# Fitting a helical minibinder to a VapC toxin

Our target was a VapC family toxin from a type II toxin-antitoxin system in a Marinimicrobia bacterium. The site was a mostly helical surface, where hydrophobic side chains lay among charged residues and loops.

Here is the target sequence: MIVVDTNVIAYLMINGEFTDRAKKVFMKDPEWVAPVLWKYEFLNILATLVNTGRADLNDVIKHYEKTIKILSRIEKEPNYDNVLSLTKHHKISAYDAQFVSLAMEINIPLITQDNQLLENFPDLAKSMHQFIS

And here is the starting binder, 72 residues long: QDPLDEFYELLDELIEEWQRLMRAYRRAKRSGDPEDYEAAKEALQDFAAAFFLLIQFFFAARDAAERRRRRQ

Modelled complex:
């Protein structure tokens, strides 16, 4: 069981440079966990693709619906007292702190490409490359 | 019918199968039987390899066709 950040989910669900690594992460451990925040962040990624002319609106609407159904059972909520404590002590956003807090509470790795999280939490956070190696 | 609409309809059936395999995997993991766990994990992974490939192929093919049109 691993916590994945929203960008790892996006790499799996949207074809791109890191899609093959995201697939290998899934094949190594298919039990992905994320705070509910992931769907609002993913929605924003899709909106950006539409607004920059990189994707068609109707396709993105259908893709979001399917992604939510595929990943609907991954959601777990962190303790928000711990989230706020992490933001104070580590100078990270409350958004990032939700993923970190959830991984700490369950005592499982956080898979992320965010260099700040990898540097601040070296015993908890792993890049996709570090996890599949 | 738009072939993409037909694909999305069939995808709903594949999502139901995905959800069934995920439930079976979670049950096998909780049971504590290592053989049941590995069998359920392998079944899920085999389905997932083809399932995500189909989703990604759809987006890749559409994006590539659109880029070719824009260049010409």
């Amino acid at each position: 069981m691993i916590v994945v950040d929203t960008n790892v989910i996006a790499y799996l669900m949207i074809n791109g440079e890191f899609t093959d690594r995201a697939k290998k992460v899934f094949m190594k451990d298919p039990e992905w966990v994320a705070p509910v925040l992931w769907k609002y962040e993913f929605l924003n990624i899709l909106a950006t693709l539409v607004n920059t002319g990189r994707a068609d609106l109707n396709d993105v609407i259908k893709h979001y619906e399917k992604t939510i159904k595929i990943l609907s059972r991954i959601e777990k909520e962190p303790n928000y007292d711990n989230v706020l404590s992490l933001t104070k002590h580590h100078k990270i956003s409350a958004y990032d702190a939700q993923f970190v807090s959830l991984a700490m509470e369950i005592n499982i790795p956080l898979i992320t490409q965010d260099n700040q999280l990898l540097e601040n939490f070296p015993d908890l956070a792993k890049s996709m490359h570090q996890f599949i190696s | 019918q738009d072939p993409l609409d037909e694909f999305y309809e069939l995808l709903d059936e594949l999502i139901e199968e995905w959800q069934r395999l995920m439930r079976a995997y979670r049950r096998a993991k909780r049971s504590g039987d290592p053989e049941d766990y590995e069998a359920a994990k392998e079944a899920l992974q085999d389905f997932a390899a083809a399932f995500f490939l189909l989703i990604q192929f759809f987006f890749a093919a559409r994006d590539a066709a659109e880029r070719r049109r824009r260049r010409q």

All the structures and binding changes here were computed, not measured. Each trial made one or more swaps in the best design so far, which we'll call the baseline.

## Around the target's Phe26, His63 and Ile70

In the first trial, threonine in place of Phe51, on the binder's second helix, lowered predicted affinity. Phenylalanine had rested against the target's Ile70, and threonine was probably too small and polar to replace it. The variant had no reliable bound position, so its contacts were unknown.

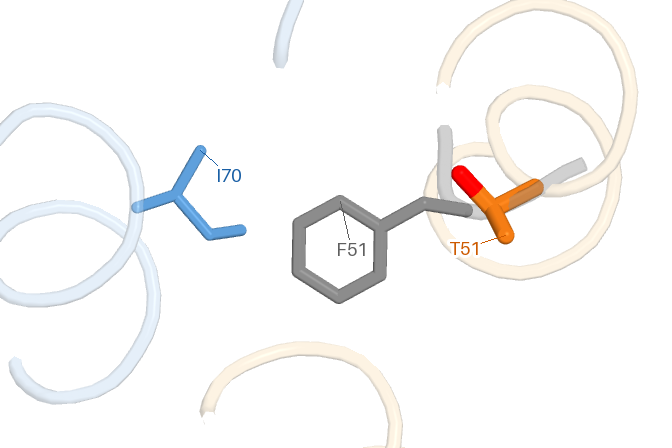
Threonine (orange) in place of the binder's Phe51 (gray), with the target's Ile70 in blue. Throughout, dashed lines are the polar contacts of just the one model drawn; the text goes by what most predictions agree on, which may be fewer bonds.

Next came methionine in place of Ala48, on the same helix, and the predicted consequence for complex formation was a loss. Alanine had sat against the target's Phe26. No dependable complex emerged with methionine, perhaps because that spot left little room for a long side chain.

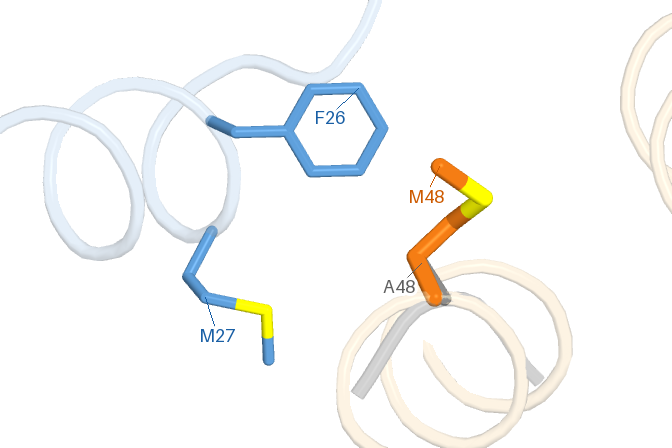
Methionine in place of the binder's Ala48, beside the target's Phe26 and Met27.

When leucine was introduced in place of Phe59, further along that helix, modelled binding stayed about the same. The ring had touched the target's His63, whereas leucine touched its Ile14. One contact may have offset the other, and we kept phenylalanine.

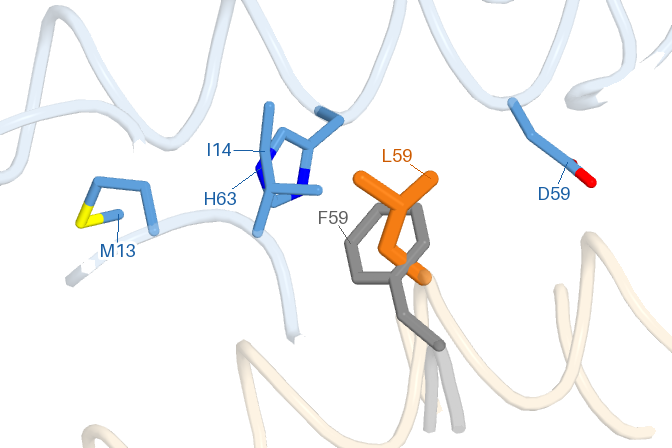
Leucine in place of the binder's Phe59, with the target's Met13, Ile14, Asp59 and His63.

The fourth trial put serine in place of the binder's Tyr8, proline in place of Leu11, and glutamate in place of both Arg26 and Phe51. For predicted binding, the combination was detrimental. On the target, Tyr8 had contacted Lys62 and Lys66, Leu11 had contacted Lys66, Arg26 had lain near Arg73, and Phe51 had met Ile70. The variant could not be placed with confidence. Proline can break a helix and burying a charge is costly, but we could not blame any single swap.

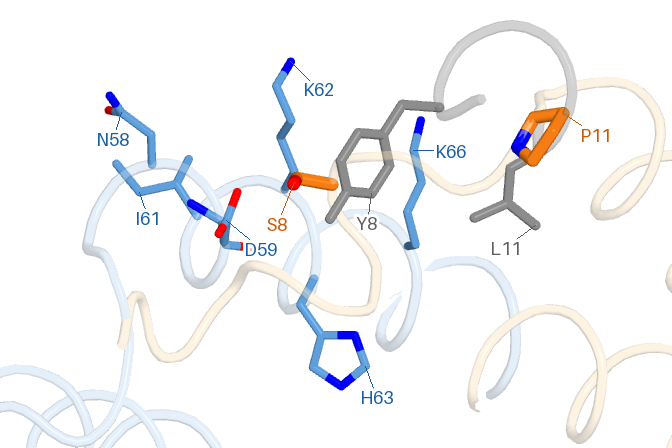
Serine in place of the binder's Tyr8 and proline in place of Leu11, overlaid on the earlier pose near the target's Lys62 and Lys66.

Against the same baseline, leucine in place of Ile15, on the binder's first helix, lowered computed affinity. Isoleucine had nestled among the target's Lys66, Lys69 and Ile70, while leucine yielded no trustworthy pose. The two are equal in size, so shape probably mattered, perhaps isoleucine's branching next to the backbone.

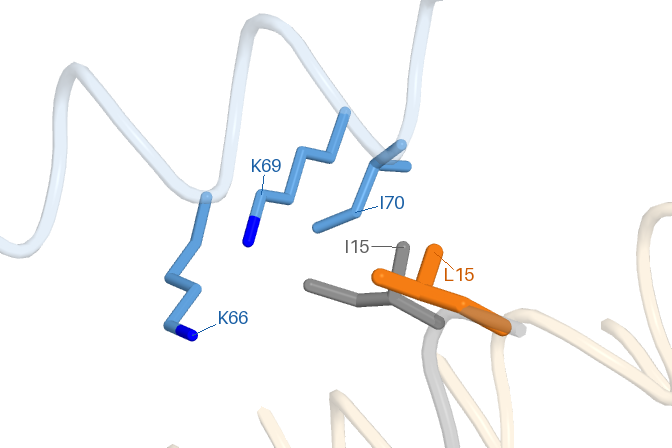
Leucine in place of the binder's Ile15, among the target's Lys66, Lys69 and Ile70.

## Beside the target's Arg73 and Lys28

Serine in place of Arg26, on the binder's first helix, made no real difference to predicted complex formation. Arginine had put a positive charge near the target's Arg73, and serine made no lasting contact. Any repulsion had apparently cost little, and arginine stayed.

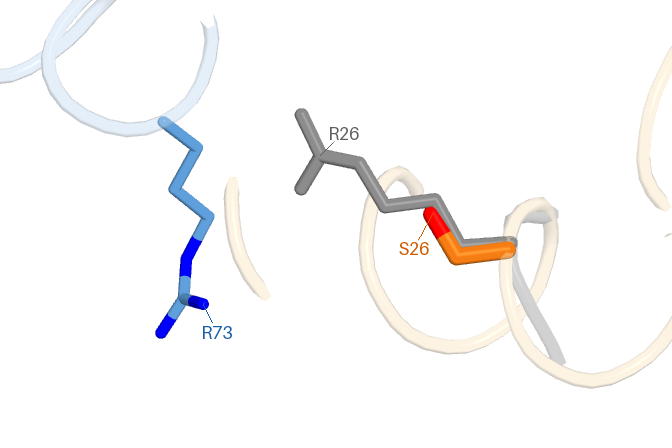
Serine in place of the binder's Arg26, near the target's Arg73.

With arginine in place of Lys41, on the binder's second helix, binding was expected to stay much the same. Both positive side chains only grazed the target's Lys28. Elsewhere the binder's Ala60 picked up a contact with the target's Asn15, but the starting design remained our baseline.

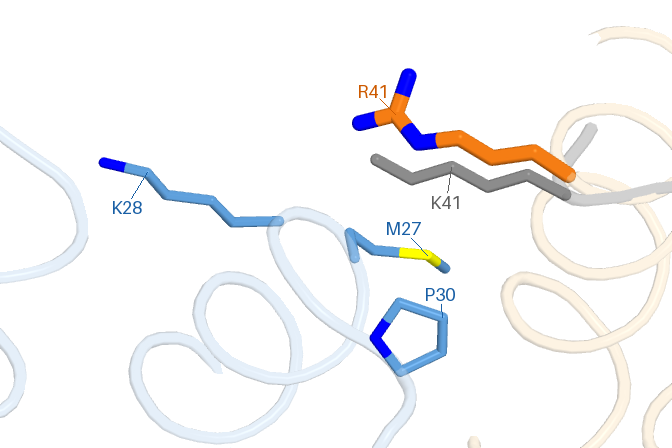
Arginine in place of the binder's Lys41, with the target's Met27, Lys28 and Pro30.

## The middle of the binder's first helix

For predicted binding, tyrosine in place of the binder's Trp18 was beneficial, and we carried it forward. Both rings lay against the target's Phe26 and Ile70, although tyrosine lacked tryptophan's hydrogen bond to the Ile70 backbone. The binder's Gln19 now bonded to that backbone, and its Phe59 reached the target's Ile14. The smaller ring may have let the helices settle more comfortably.

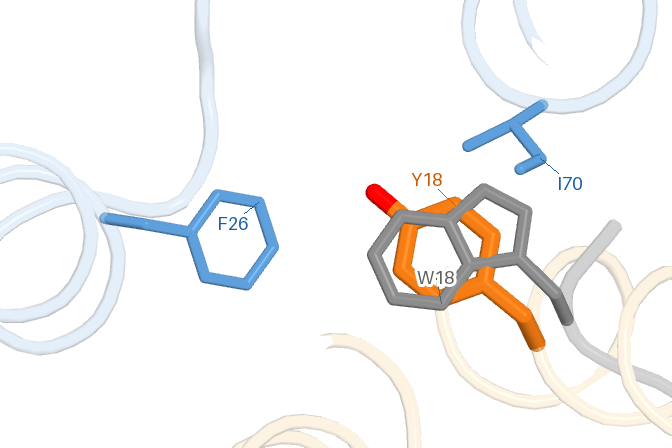
Tyrosine in place of the binder's Trp18, with the target's Phe26 and Ile70.

Next door, histidine in place of Gln19 raised modelled affinity and joined the baseline. Glutamine had hydrogen-bonded to the backbone of the target's Lys69 and Ile70. Histidine kept the first bond and traded the second for packing against Ile70. A polar ring plausibly suited a spot offering both backbone atoms and hydrophobic surface.

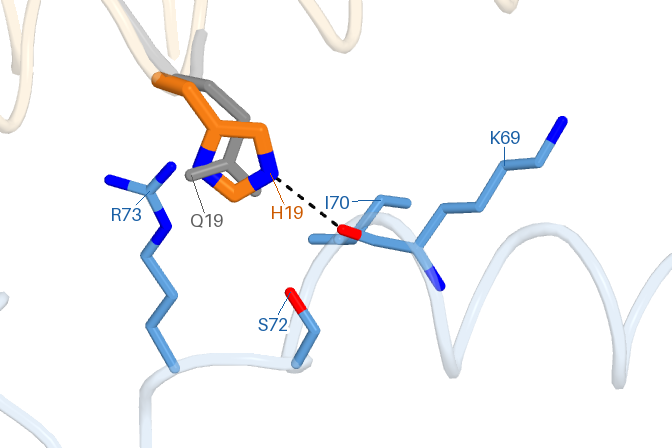
Histidine in place of the binder's Gln19, with the target's Lys69, Ile70, Ser72 and Arg73.

## Around the target's Met13, Lys62 and Lys66

Then came leucine in place of Ile55, on the binder's second helix, with a predicted loss in complex formation. Isoleucine had leaned on the target's Met13, whereas leucine only brushed Met13 and Ile70. The binder's Phe52 also lost Met13. Looser packing may have outweighed a new hydrogen bond from the binder's Gln56 to the target's Lys23, and the baseline stood.

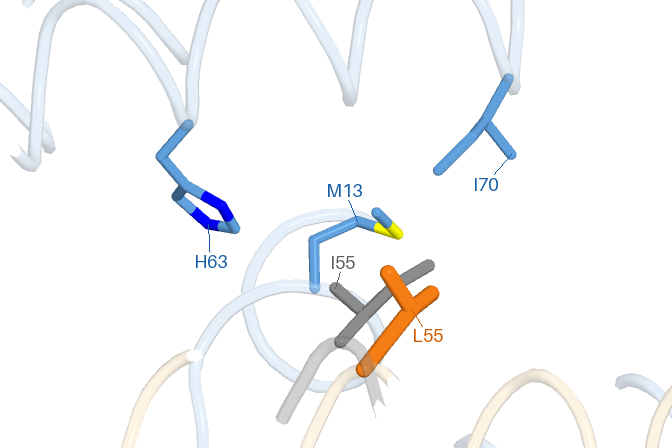
Leucine in place of the binder's Ile55, with the target's Met13, His63 and Ile70.

The eleventh trial gave the binder glutamate in place of Tyr8, leucine in place of Ile55, tryptophan in place of Phe58 and serine in place of Asp63. With these introduced, computed binding improved, and all four were kept.

Where tyrosine had simply rested against the target's Lys62 and Lys66, glutamate formed salt bridges to both. Binder positions 58 and 63 had lacked persistent contacts, but now tryptophan lay along those same lysines and serine skimmed the target's Asp59. Leucine contacted the target's Met13 and Ile70. Other contacts came and went, with the binder's Arg70 gaining a salt bridge to the target's Asp56. Since leucine alone had fared worse, the gain probably depended on its companions, though we could not say which.

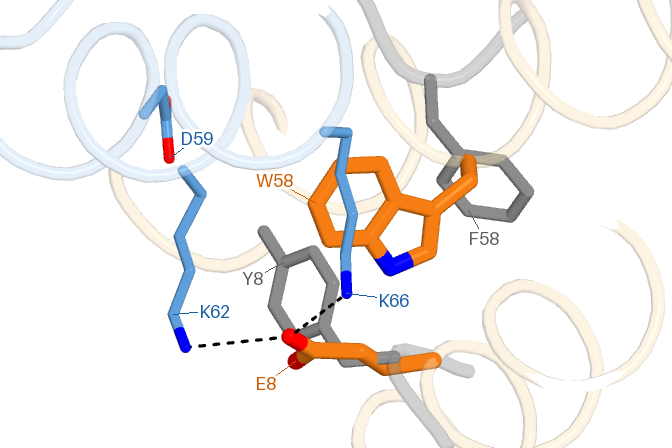
Glutamate in place of the binder's Tyr8 and tryptophan in place of Phe58, with the target's Asp59, Lys62 and Lys66.

## The target's loop from Gly53 to Asp56

Tryptophan in place of Glu66, late in the binder's second helix, benefited predicted binding and entered the baseline. Glutamate had pressed a negative charge against the target's Asp56. Tryptophan spread across the target's Gly53, Arg54, Ala55 and Asp56, and hydrogen-bonded to that aspartate. Relief of repulsion and broader coverage may both have helped.

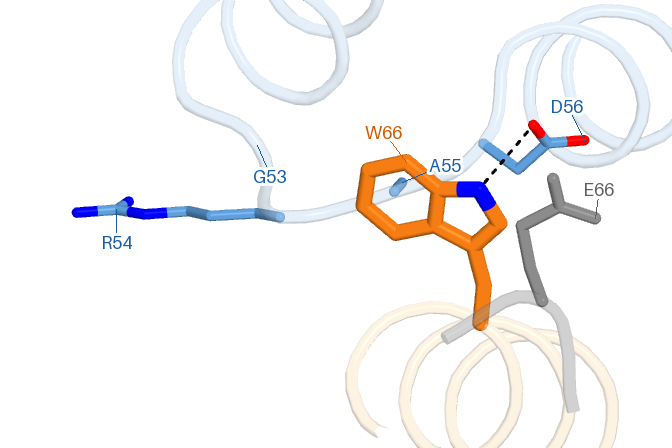
Tryptophan in place of the binder's Glu66, by the target's Gly53 to Asp56, with the old binder overlaid on the new pose.

## Along the binder's two helices

Methionine in place of the binder's Leu55 kept predicted affinity near baseline, so leucine stayed. Leucine by now contacted only the target's Met13, while methionine also reached its His63 and Lys66. The contacts did not explain why that reach brought no gain.

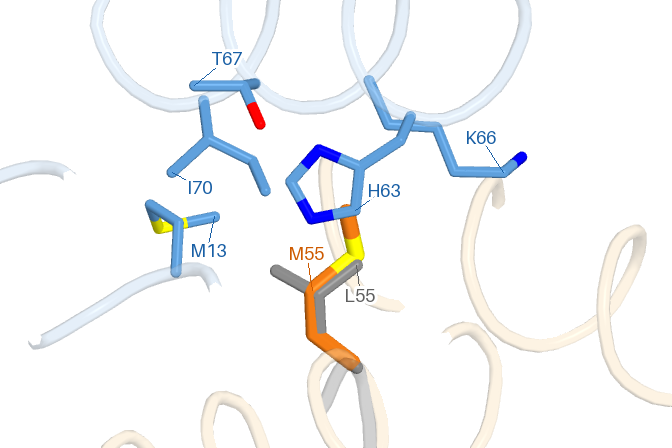
Methionine in place of the binder's Leu55, with the target's Met13, His63, Lys66, Thr67 and Ile70.

Valine in place of Leu44, on the binder's second helix, made essentially no difference to modelled complex formation and was not adopted. Leucine had touched the target's Pro30, and valine touched both Pro30 and Phe26. Either hydrophobic side chain seemed adequate.

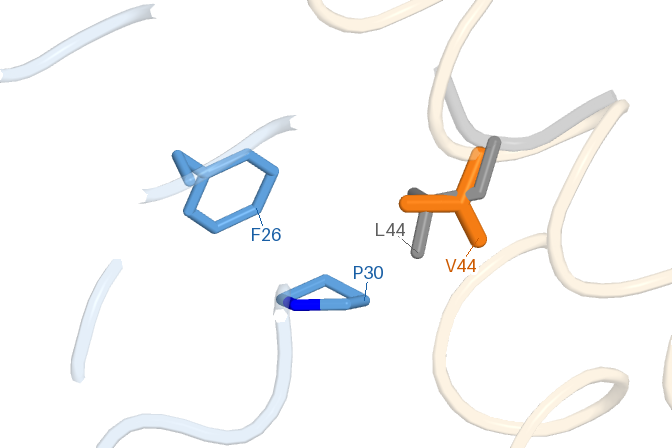
Valine in place of the binder's Leu44, beside the target's Phe26 and Pro30.

When lysine went in place of the binder's Gln56, predicted binding weakened, and we kept glutamine. Both met the target's Asn15, but only glutamine hydrogen-bonded to the backbone of its Leu12. Losing that bond was a plausible cause, although other contacts shifted too, with the binder's Phe52 leaving the target's Met13.

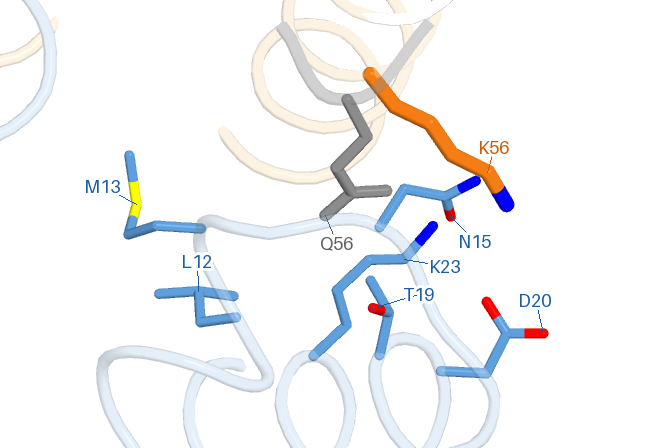
Lysine in place of the binder's Gln56, with the target's Leu12, Met13, Asn15 and Lys23.

The sixteenth trial changed the binder's second helix, with arginine in place of Ala48, tryptophan in place of Phe51, glutamine in place of Leu53 and asparagine in place of Arg62. For predicted binding, this set was severely detrimental, and it was dropped. On the target, Ala48 had met Phe26, Phe51 had met Ile70, Leu53 had grazed Lys23, and Arg62 had formed a salt bridge with Asp59. No credible complex remained. Crowding and loss of the salt bridge were reasonable suspects, but their effects could not be separated.

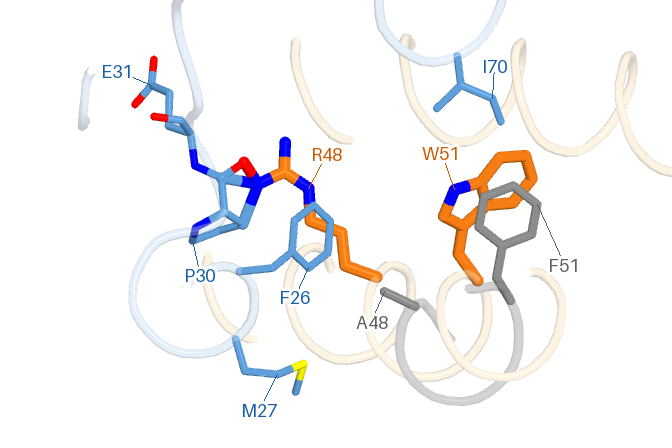
Arginine in place of the binder's Ala48 and tryptophan in place of Phe51, with the target's Phe26, Met27, Pro30, Glu31 and Ile70.

Valine in place of the binder's Ile15 left computed affinity around baseline, and isoleucine stayed. Valine kept contact with the target's Lys69 and Ile70 but missed its Lys66. Like isoleucine and unlike leucine, valine branches next to the backbone, which may be why it was tolerated.

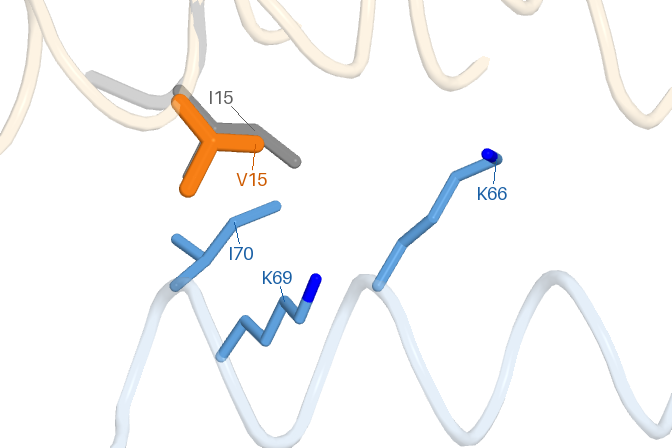
Valine in place of the binder's Ile15, among the target's Lys66, Lys69 and Ile70.

## The whole interface

The best design came from the twelfth trial and was predicted to bind far better than the start, with a confidently modelled interface. It carried Glu8, Tyr18, His19, Leu55, Trp58, Ser63 and Trp66.

Here is its sequence: QDPLDEFEELLDELIEEYHRLMRAYRRAKRSGDPEDYEAAKEALQDFAAAFFLLLQFWFAARSAAWRRRRRQ

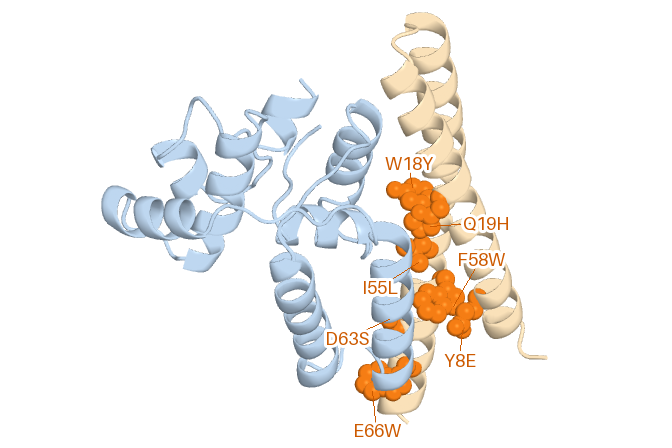
The final complex, with the target pale blue, the binder pale orange, and side chains that differ from the start as orange spheres.

So what did this target want? The predictions favored hydrophobic cover for its Met13, Phe26 and Ile70. On the binder, that meant isoleucine or valine at 15, tyrosine at 18, a small alanine at 48 and phenylalanine at 51, alongside the untested Phe52. They also favored hydrogen bonds to the target's backbone from the binder's His19 and Gln56, and a broad ring at binder position 66 over the loop. The binder's Glu8 and Trp58, favored as part of a group, met the target's lysines with opposite charge and aromatic surface, while its Arg62 paired with the target's Asp59.

Binder positions 26, 41, 44 and 59 tolerated the single swaps tried, and position 55 had to be judged with its neighbors. The predictions argued against leucine at 15, bulk at 48, a small polar residue at 51, lysine at 56, and an acid at 66 facing the target's Asp56.